# Mutating a nanobody against a trout ubiquitin-like domain

The target is the ubiquitin-like domain of ubiquitin-like protein 4A-B from rainbow trout (Oncorhynchus mykiss): MILTIKPLKGKECNVQVTEDEKVSMVKELVSERLNIPANQQRLLYKGKALADEYRLSDYSIGPEAKLNLVVRPAGE

The starting binder is a nanobody (VHH) of 116 residues: QVQLQESGGGLVQAGGSLRLSCAASGNISSLELIGWYRQAPGKEREFVAGIVYGEPSYADSVKGRFTISRDNAKNTVYLQMNSLKPEDTAVYYCAALRRYSNDVYWGQGTQVTVSS

The two are predicted to dock like this:
């Protein structure tokens, strides 16, 4: 499935994943696409902050979902 | 541990303006984000505007029309909504995210209705 990742500032990107993929892997894919270190990423879906160890299916994230990305400054 | 209370919603004609307020209380010294989401009927809740690490950020659909501001003395965030369109009709929620937490704090929402 394709997810749209929408930073609150800057360009969005798409990532291709399966529903059983971990949030941590999504952050790695976003890191490759947007050059943002995974440890500075906060992914939000329907107002929930996503925890790295959980899977997309744990949050009911399905095809064409749009996730917001909050980027934490370095050293935060 | 964060309480959020919205006010300022209502009915307005297209082209009009409204100002939303969100009063924050509780453990608010470490907020990573405080701002606004909205949910229109039959749609997903979407980001509108927020102050993220002290800097304003806007969804593309509202950029240039909406302005977010913060009064630190009152712990209040304002959303000035100008040039309102019928597609801005939604329940507007104040939201806050604390650093080092996956908990998102929400207000109860305030209805904004823009008639054509």
């Amino acid at each position: 499935m394709i997810l749209t990742i929408k930073p609150l500032k800057g360009k969005e990107c798409n990532v291709q994943v399966t529903e059983d993929e971990k949030v941590s892997m999504v952050k790695e894919l976003v890191s490759e696409r947007l050059n943002i270190p995974a440890n500075q990423q906060r992914l939000l879906y329907k107002g929930k902050a996503l925890a790295d160890e959980y899977r997309l299916s744990d949050y009911s994230i399905g095809p064409e979902a749009k996730l917001n990305l909050v980027v934490r400054p370095a050293g935060e | 541990q964060v309480q959020l209370q919205e006010s300022g919603g209502g009915l307005v004609q297209a082209g009009g303006s409204l100002r939303l307020s969100c009063a924050a209380s509780g453990n608010i010294s470490s907020l990573e984000l405080i701002g606004w989401y909205r949910q229109a009927p039959g749609k997903e809740r979407e980001f509108v505007a927020g102050i993220v690490y002290g800097e304003p950020s806007y969804a593309d659909s509202v950029k240039g029309r909406f302005t977010i501001s913060r009064d630190n003395a009152k712990n209040t965030v304002y959303l000035q909504m100008n040039s309102l369109k019928p597609e801005d009709t939604a329940v507007y929620y104040c939201a806050a995210l604390r650093r080092y937490s996956n908990d998102v704090y929400w207000g109860q929402g305030t209805q904004v209705t823009v008639s054509s």

Residues are numbered sequentially along each chain, not by an antibody scheme. Every structure and outcome here is computed, so a prediction rather than an experiment decides how each variant fares.

The site spans the target's strand residues Arg42, Leu44, Asn68, Val70 and Val71, along with the loop residues Leu8, Lys9, Gly47 to Ala49, Arg72, Pro73 and Glu76. It mixes hydrophobic side chains with mostly positive charges. At the start, the binder's CDR1 reaches the target's Arg42, Val70 and Arg72, while CDR2 meets Leu8, Lys9 and the C-terminal tail. CDR3 runs past the target's Arg42, Gly47, Lys48 and Glu76, and framework residues add further contact.

Each step makes one or more mutations in the binder and compares the result with the parent, the best design up to that point.

1. If we introduce Val104→Leu, should we expect the binder to improve? Yes, an improvement is predicted. Valine at this CDR3 position rests against the target's Gly47 and Lys48, whereas leucine keeps only Gly47. Glycine leaves the target's backbone exposed, and the longer leucine may fit that surface better, though the contacts alone do not explain the gain. This variant becomes the parent.

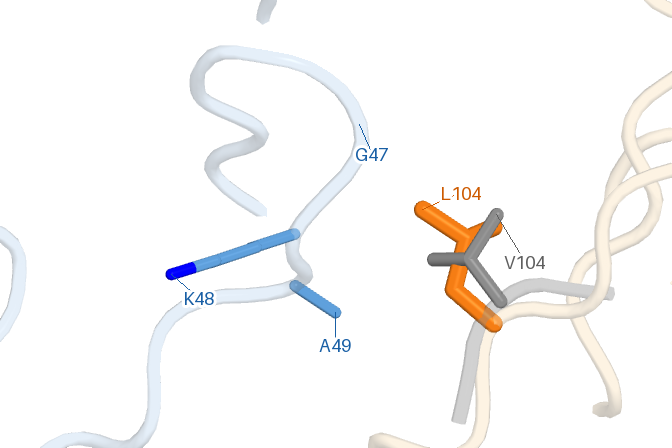
Val104→Leu beside the target's Gly47, Lys48 and Ala49, with the old side chain in gray, the new one in orange and target residues in blue. Dashes in these pictures mark polar contacts in a single prediction; a bond that most other predictions lack is treated as absent in the text.

2. Should Leu97→Ile go into the affinity-maturation round? No; it is predicted to undermine binding severely. In the parent, this CDR3 leucine lies against the target's Arg42, but the variant cannot be placed on the target with confidence. Isoleucine is just as large and hydrophobic, yet it branches closer to the backbone, which suggests that shape matters here.

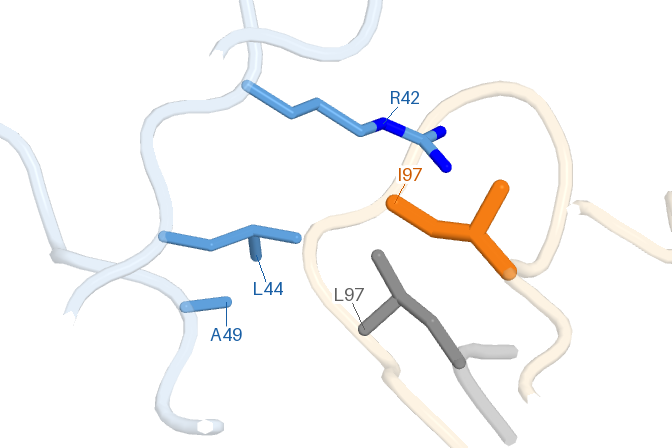
Leu97→Ile with the target's Arg42, Leu44 and Ala49.

3. Would the Tyr53→Phe + Ser101→Leu variant bind the target more weakly than the parent, or more strongly? Much more weakly, by prediction. Tyr53 in CDR2 leans on the target's Arg72, Pro73 and Glu76, and the backbone of Ser101 in CDR3 hydrogen-bonds to the target's Arg42. The variant has no reliable modelled position. The missing tyrosine hydroxyl or the added bulk at 101 could each be responsible.

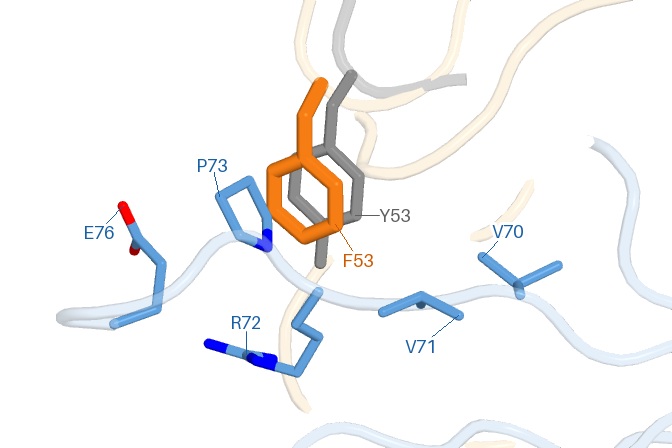
Tyr53→Phe with the target's Val70 to Pro73 and Glu76.

4. If we make Leu33→Ser, should we expect a better binder? No, expect a steep decline. Leu33 in CDR1 only grazes the target's Leu8 and Leu44, yet with serine the predicted complex becomes uncertain. A small polar side chain may suit these hydrophobic neighbours poorly, or the leucine may help support the binder's own loops.

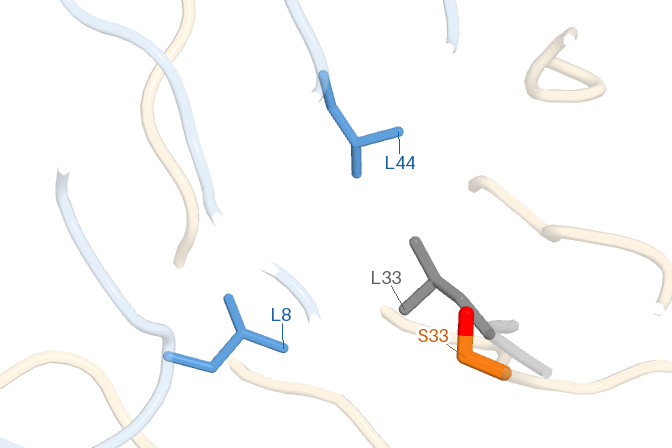
Leu33→Ser near the target's Leu8 and Leu44.

5. Does Leu97→Asp belong in the affinity-maturation round? No; modelled binding suffers badly. An aspartate might seem a natural partner for the target's Arg42, which the leucine touches, but no dependable arrangement emerges. With isoleucine also failing, the position appears to need leucine's particular shape, and a complementary charge is no substitute.

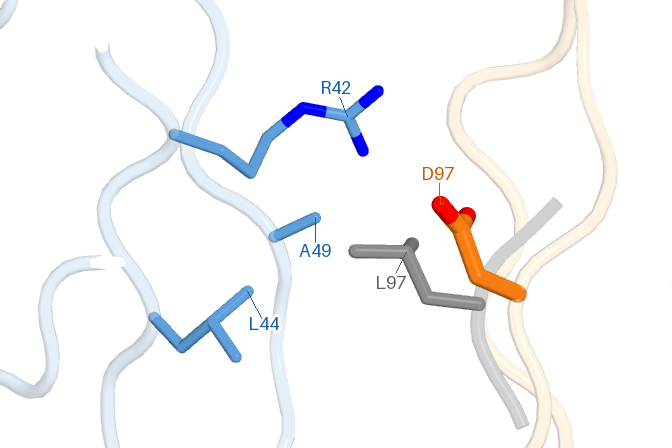
Leu97→Asp laid onto the parent's pose, with the target's Arg42, Leu44 and Ala49.

6. Would Leu31→Phe make binding weaker or stronger? Weaker, the prediction says. Neither leucine nor phenylalanine at this CDR1 position keeps up a contact with the target, so the contacts offer no explanation. An indirect effect on the loop's shape is possible.

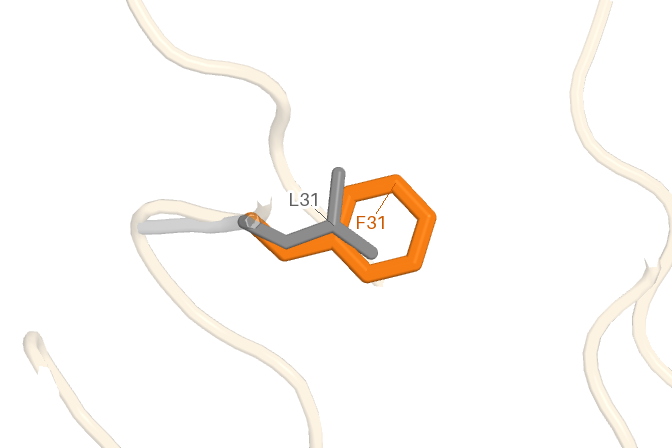
Leu31→Phe, with no target residue close enough to be drawn.

7. With Ser57→Leu, should we expect the binder to improve? No, expect a decline. Serine in CDR2 sits against the target's Leu8 and Lys9, while leucine retains only Lys9. The binder's Leu104 gains a backbone hydrogen bond to the target's Gly47, but that evidently does not compensate. A small residue probably lets CDR2 come closer to the target's Leu8.

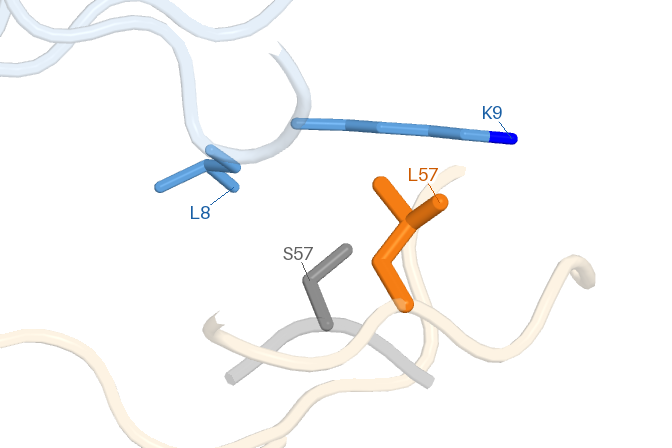
Ser57→Leu beside the target's Leu8 and Lys9.

8. Should Glu32→Tyr + Leu104→Glu be taken into maturation? No; the pair is predicted to damage binding heavily. In the parent, Glu32 of CDR1 forms a salt bridge with the target's Arg42 and touches Val70, while Leu104 covers the target's Gly47. The variant finds no trustworthy placement. A bulky ring at 32 or a charge against the backbone at 104 might be the cause, and this step cannot separate them.

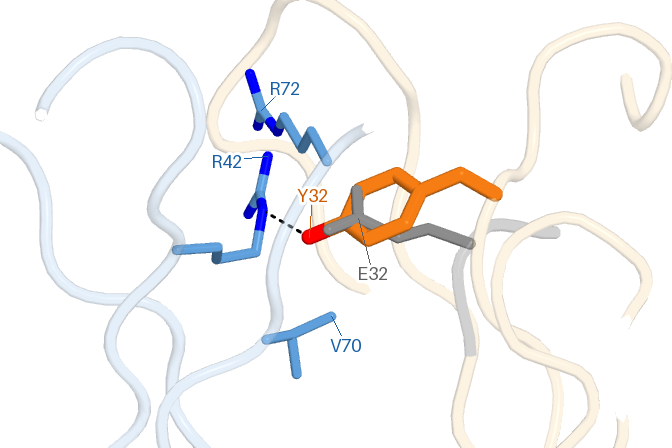
Glu32→Tyr with the target's Arg42, Val70 and Arg72.

9. Would the Val52→Ala + Tyr53→His variant bind more weakly than the parent, or more strongly? Far more weakly, in the model. Val52 in CDR2 brushes the target's Leu8 and Val70, and Tyr53 lies along its Arg72, Pro73 and Glu76. With both side chains smaller, the binder's position is left unresolved. Lost hydrophobic surface is a plausible reason, although neither mutation can be singled out.

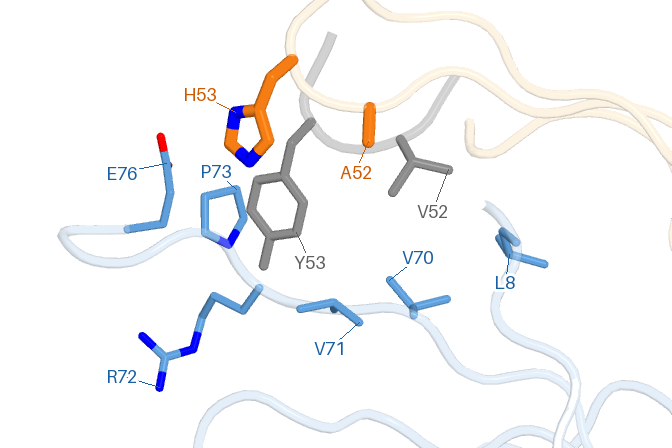
Val52→Ala + Tyr53→His laid onto the parent's pose, with the target's Leu8, Val70 to Pro73 and Glu76.

10. If we introduce Val52→Ile, should we expect an improvement? No, a large drop is predicted. Valine makes only glancing contact with the target's Leu8 and Val70, so there might seem to be room for another carbon. Yet isoleucine yields no convincing complex. The space may be tighter than those light contacts imply, either at the interface or within the binder.

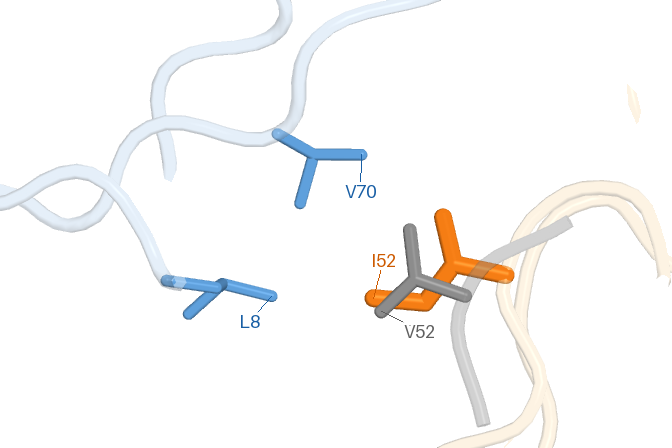
Val52→Ile near the target's Leu8 and Val70.

11. Should Asn102→Ser + Leu104→Asp go into the maturation round? No; predicted binding falls sharply. In the parent, these CDR3 residues rest on the target's Ala49 and Gly47 respectively, and the variant cannot be docked with any certainty. As in step 8, an acid at 104 accompanies a large loss. That hints at a preference for a hydrophobic residue, but both steps include another mutation.

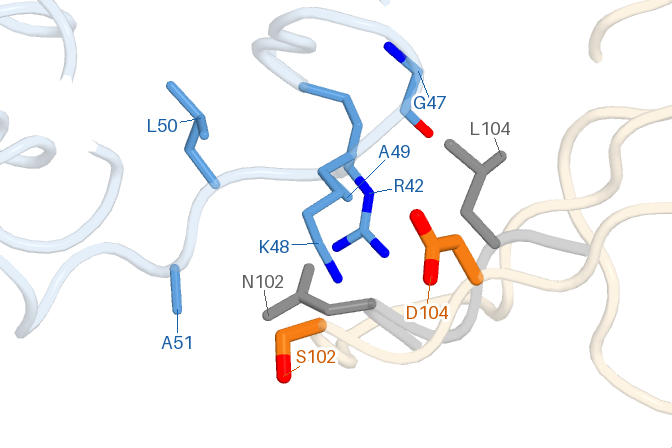
Asn102→Ser + Leu104→Asp with the target's Arg42 and Gly47 to Ala51.

12. Would Tyr53→Leu weaken binding or strengthen it? It is expected to weaken it greatly. Tyrosine spreads across the target's Arg72, Pro73 and Glu76, whereas leucine leaves the complex poorly defined. Here the mutation stands alone, so hydrophobicity by itself appears insufficient. A flat ring with a polar tip likely suits this mixture of proline and charged side chains.

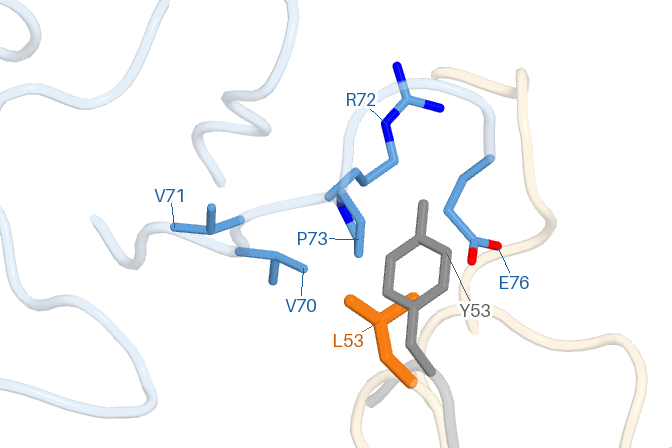
Tyr53→Leu with the target's Val70 to Pro73 and Glu76.

13. If we introduce Ser101→Gly + Asp103→Ser, should we expect the binder to improve? Yes, a large improvement is predicted. Gly101 keeps the backbone hydrogen bond to the target's Arg42. Asp103 has no lasting contact, while Ser103 lightly meets the target's Gly47, Lys48 and Ala49. Elsewhere, the binder's Glu32 gains a salt bridge to the target's Arg72, and Leu104 gains a backbone hydrogen bond to Gly47. The binder's Leu97, Asn102 and Trp106 lose their packing against the target's Arg42, Ala49 and Gly47, respectively. Smaller residues may let CDR3 settle better along the target's backbone, though the credit belongs to the pair. Both mutations pass into the new parent.

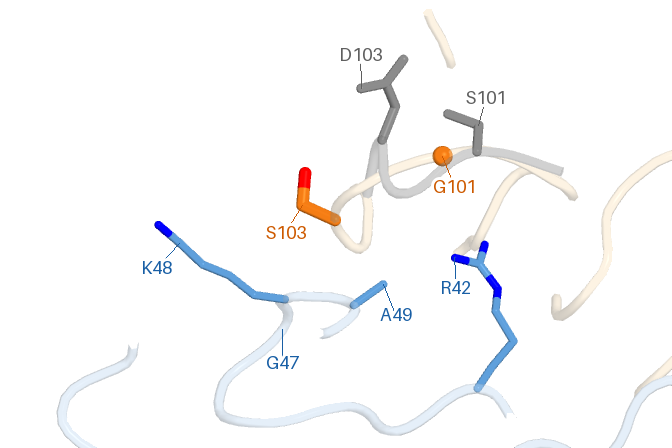
Ser101→Gly + Asp103→Ser with the target's Arg42, Gly47, Lys48 and Ala49.

14. Does Ser57→Arg + Tyr58→Ser merit a place in maturation? No; it is predicted to cost a great deal of binding. Ser57 touches the target's Leu8, but arginine instead lies against Lys9, bringing positive charges together. Position 58 skims the target's Leu8 before and after, and the binder's Leu33 loses the hold it has on Leu8 in this parent. Repulsion and poorer cover of Leu8 are likely contributors, in keeping with step 7, but a role for Tyr58→Ser cannot be excluded.

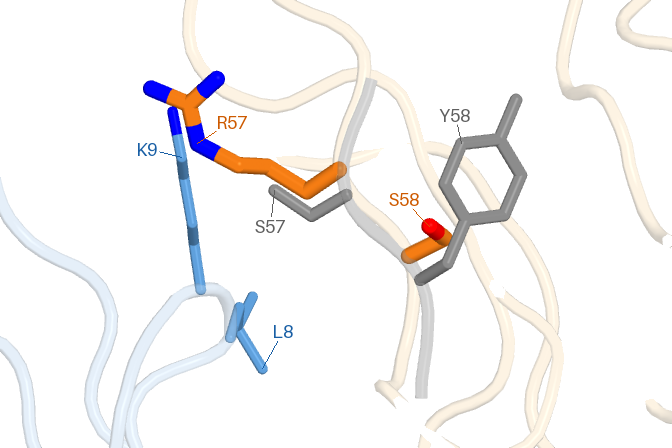
Ser57→Arg + Tyr58→Ser beside the target's Leu8 and Lys9.

15. Would the Tyr53→Arg + Ser57→Tyr variant be a weaker binder or a stronger one? Much weaker, according to the prediction. The parent uses Tyr53 against the target's Arg72, Pro73 and Glu76, and Ser57 against its Leu8. The variant has no credible modelled fit. Arginine could pair with the target's Glu76 but would also approach Arg72, and tyrosine may crowd Leu8; either could explain the loss.

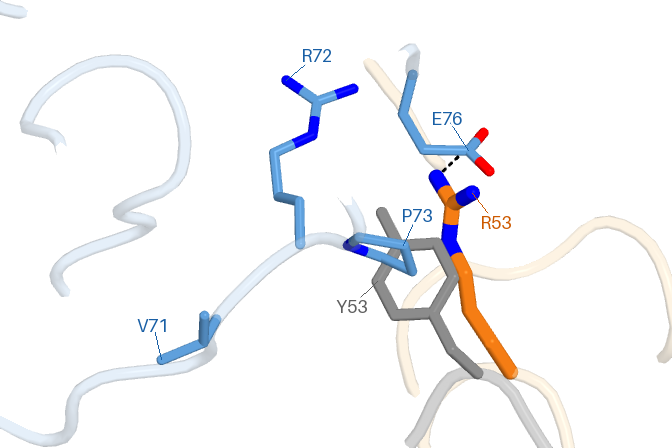
Tyr53→Arg with the target's Val71, Arg72, Pro73 and Glu76.

16. With Tyr100→Lys, should we expect a gain? No, expect no meaningful change. Tyrosine at this CDR3 position lies against the target's Arg72, while lysine makes only faint contact with Arg42. The ring's contact therefore seems dispensable, and the flexible lysine may keep its charge clear of the arginines. The parent keeps Tyr100.

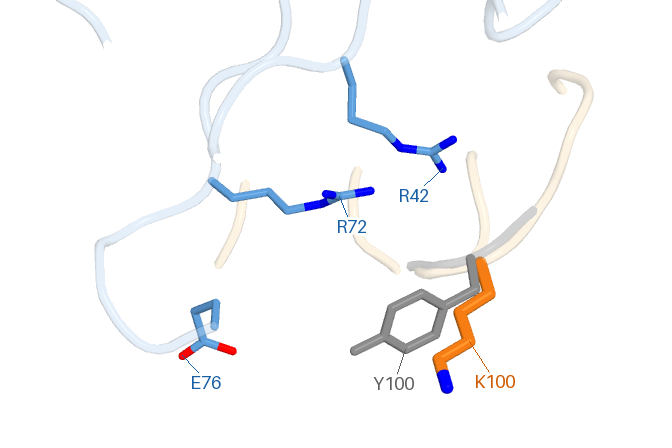
Tyr100→Lys with the target's Arg42, Arg72 and Glu76.

17. Should Glu32→Ile + Asn102→Arg go into the affinity-maturation round? Yes; it is predicted to boost binding. Glu32 forms salt bridges with the target's Arg42 and Arg72 and presses on Arg42 and Val70, whereas isoleucine merely brushes Val70. Arg102 retains asparagine's backbone hydrogen bond to the target's Ala49. The binder's Tyr53 now reaches the target's Val71, and Leu104 reaches Leu44, while Leu33 and Leu97 loosen from the target's Leu8 and Leu44. This rearranged packing may outweigh the lost salt bridges, though neither mutation is tested alone. The variant becomes the parent.

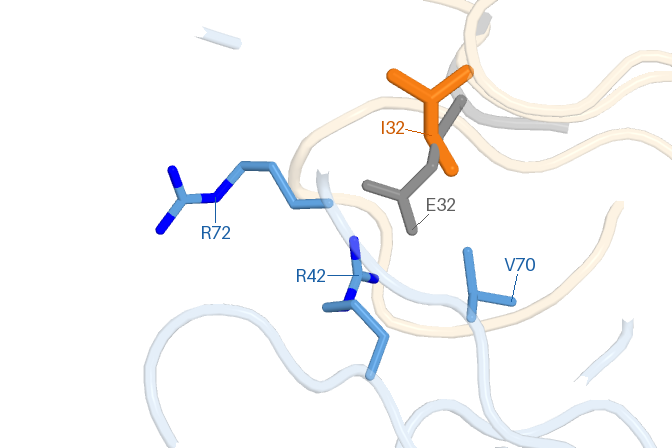
Glu32→Ile with the target's Arg42, Val70 and Arg72.

18. On this parent, would Leu97→Ile give weaker binding or stronger? Far weaker, by prediction. Leucine now only skirts the target's Arg42 and Leu44. Isoleucine sits more firmly against Arg42, and the binder's Trp106 regains the target's Gly47, so the contacts do not account for the loss. Together with step 2, this suggests that branching near the backbone suits this part of CDR3 poorly. Leu97 stays.

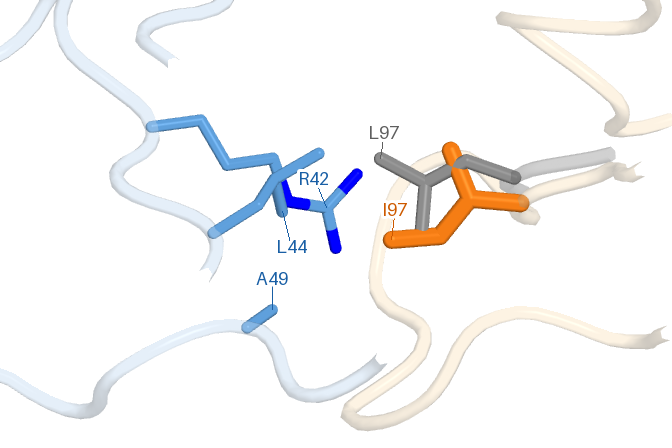
Leu97→Ile with the target's Arg42, Leu44 and Ala49.

The best design comes from step 17 and carries Glu32→Ile + Ser101→Gly + Asn102→Arg + Asp103→Ser + Val104→Leu. It is predicted to bind far better than the starting nanobody, and its interface is modelled with confidence.

Its sequence is: QVQLQESGGGLVQAGGSLRLSCAASGNISSLILIGWYRQAPGKEREFVAGIVYGEPSYADSVKGRFTISRDNAKNTVYLQMNSLKPEDTAVYYCAALRRYGRSLYWGQGTQVTVSS

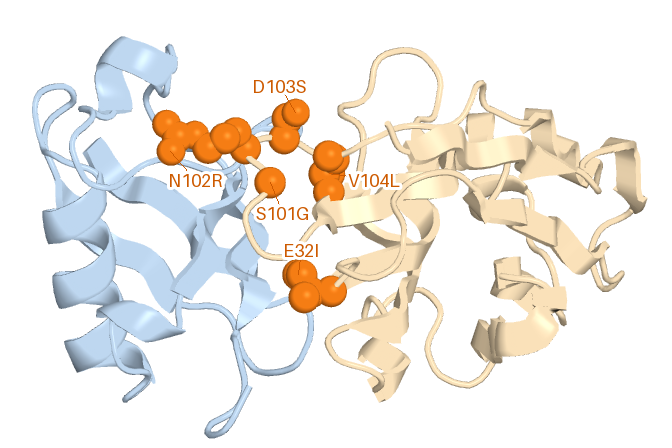
The whole final complex, with the target in pale blue, the binder in pale orange and the side chains that differ from the start as orange spheres.

What does this target want from a binder? The predictions favor a CDR3 that bonds through its backbone: positions 99 and 101 to the target's Arg42, 102 to its Ala49, and 104 to its Gly47. They favor small residues at 101 and 103, taken as a pair, and leucine at 104 to cover the target's Leu44 and Gly47. Along the target's tail, the binder's Tyr53 spans Val71, Arg72, Pro73 and Glu76, and Arg99 forms a salt bridge with Glu76. A small Ser57 joins the framework's Phe47 against the target's Leu8, while the framework's Tyr37 hydrogen-bonds to the target's Asn68.

The predictions also favor keeping the binder's Leu31, Leu33, Val52 and Leu97, even though their contacts are light or absent. They argue against replacing Tyr53, enlarging position 57 or giving it a positive charge, and putting isoleucine at 52 or 97. Acid is disfavored at 97 and, less certainly, at 104. Position 100 tolerates lysine, and the salt bridges from position 32 can be given up when Ile32 comes with Arg102. For all the target's positive charges, the predictions favor close fit and backbone hydrogen bonds over adding acidic side chains.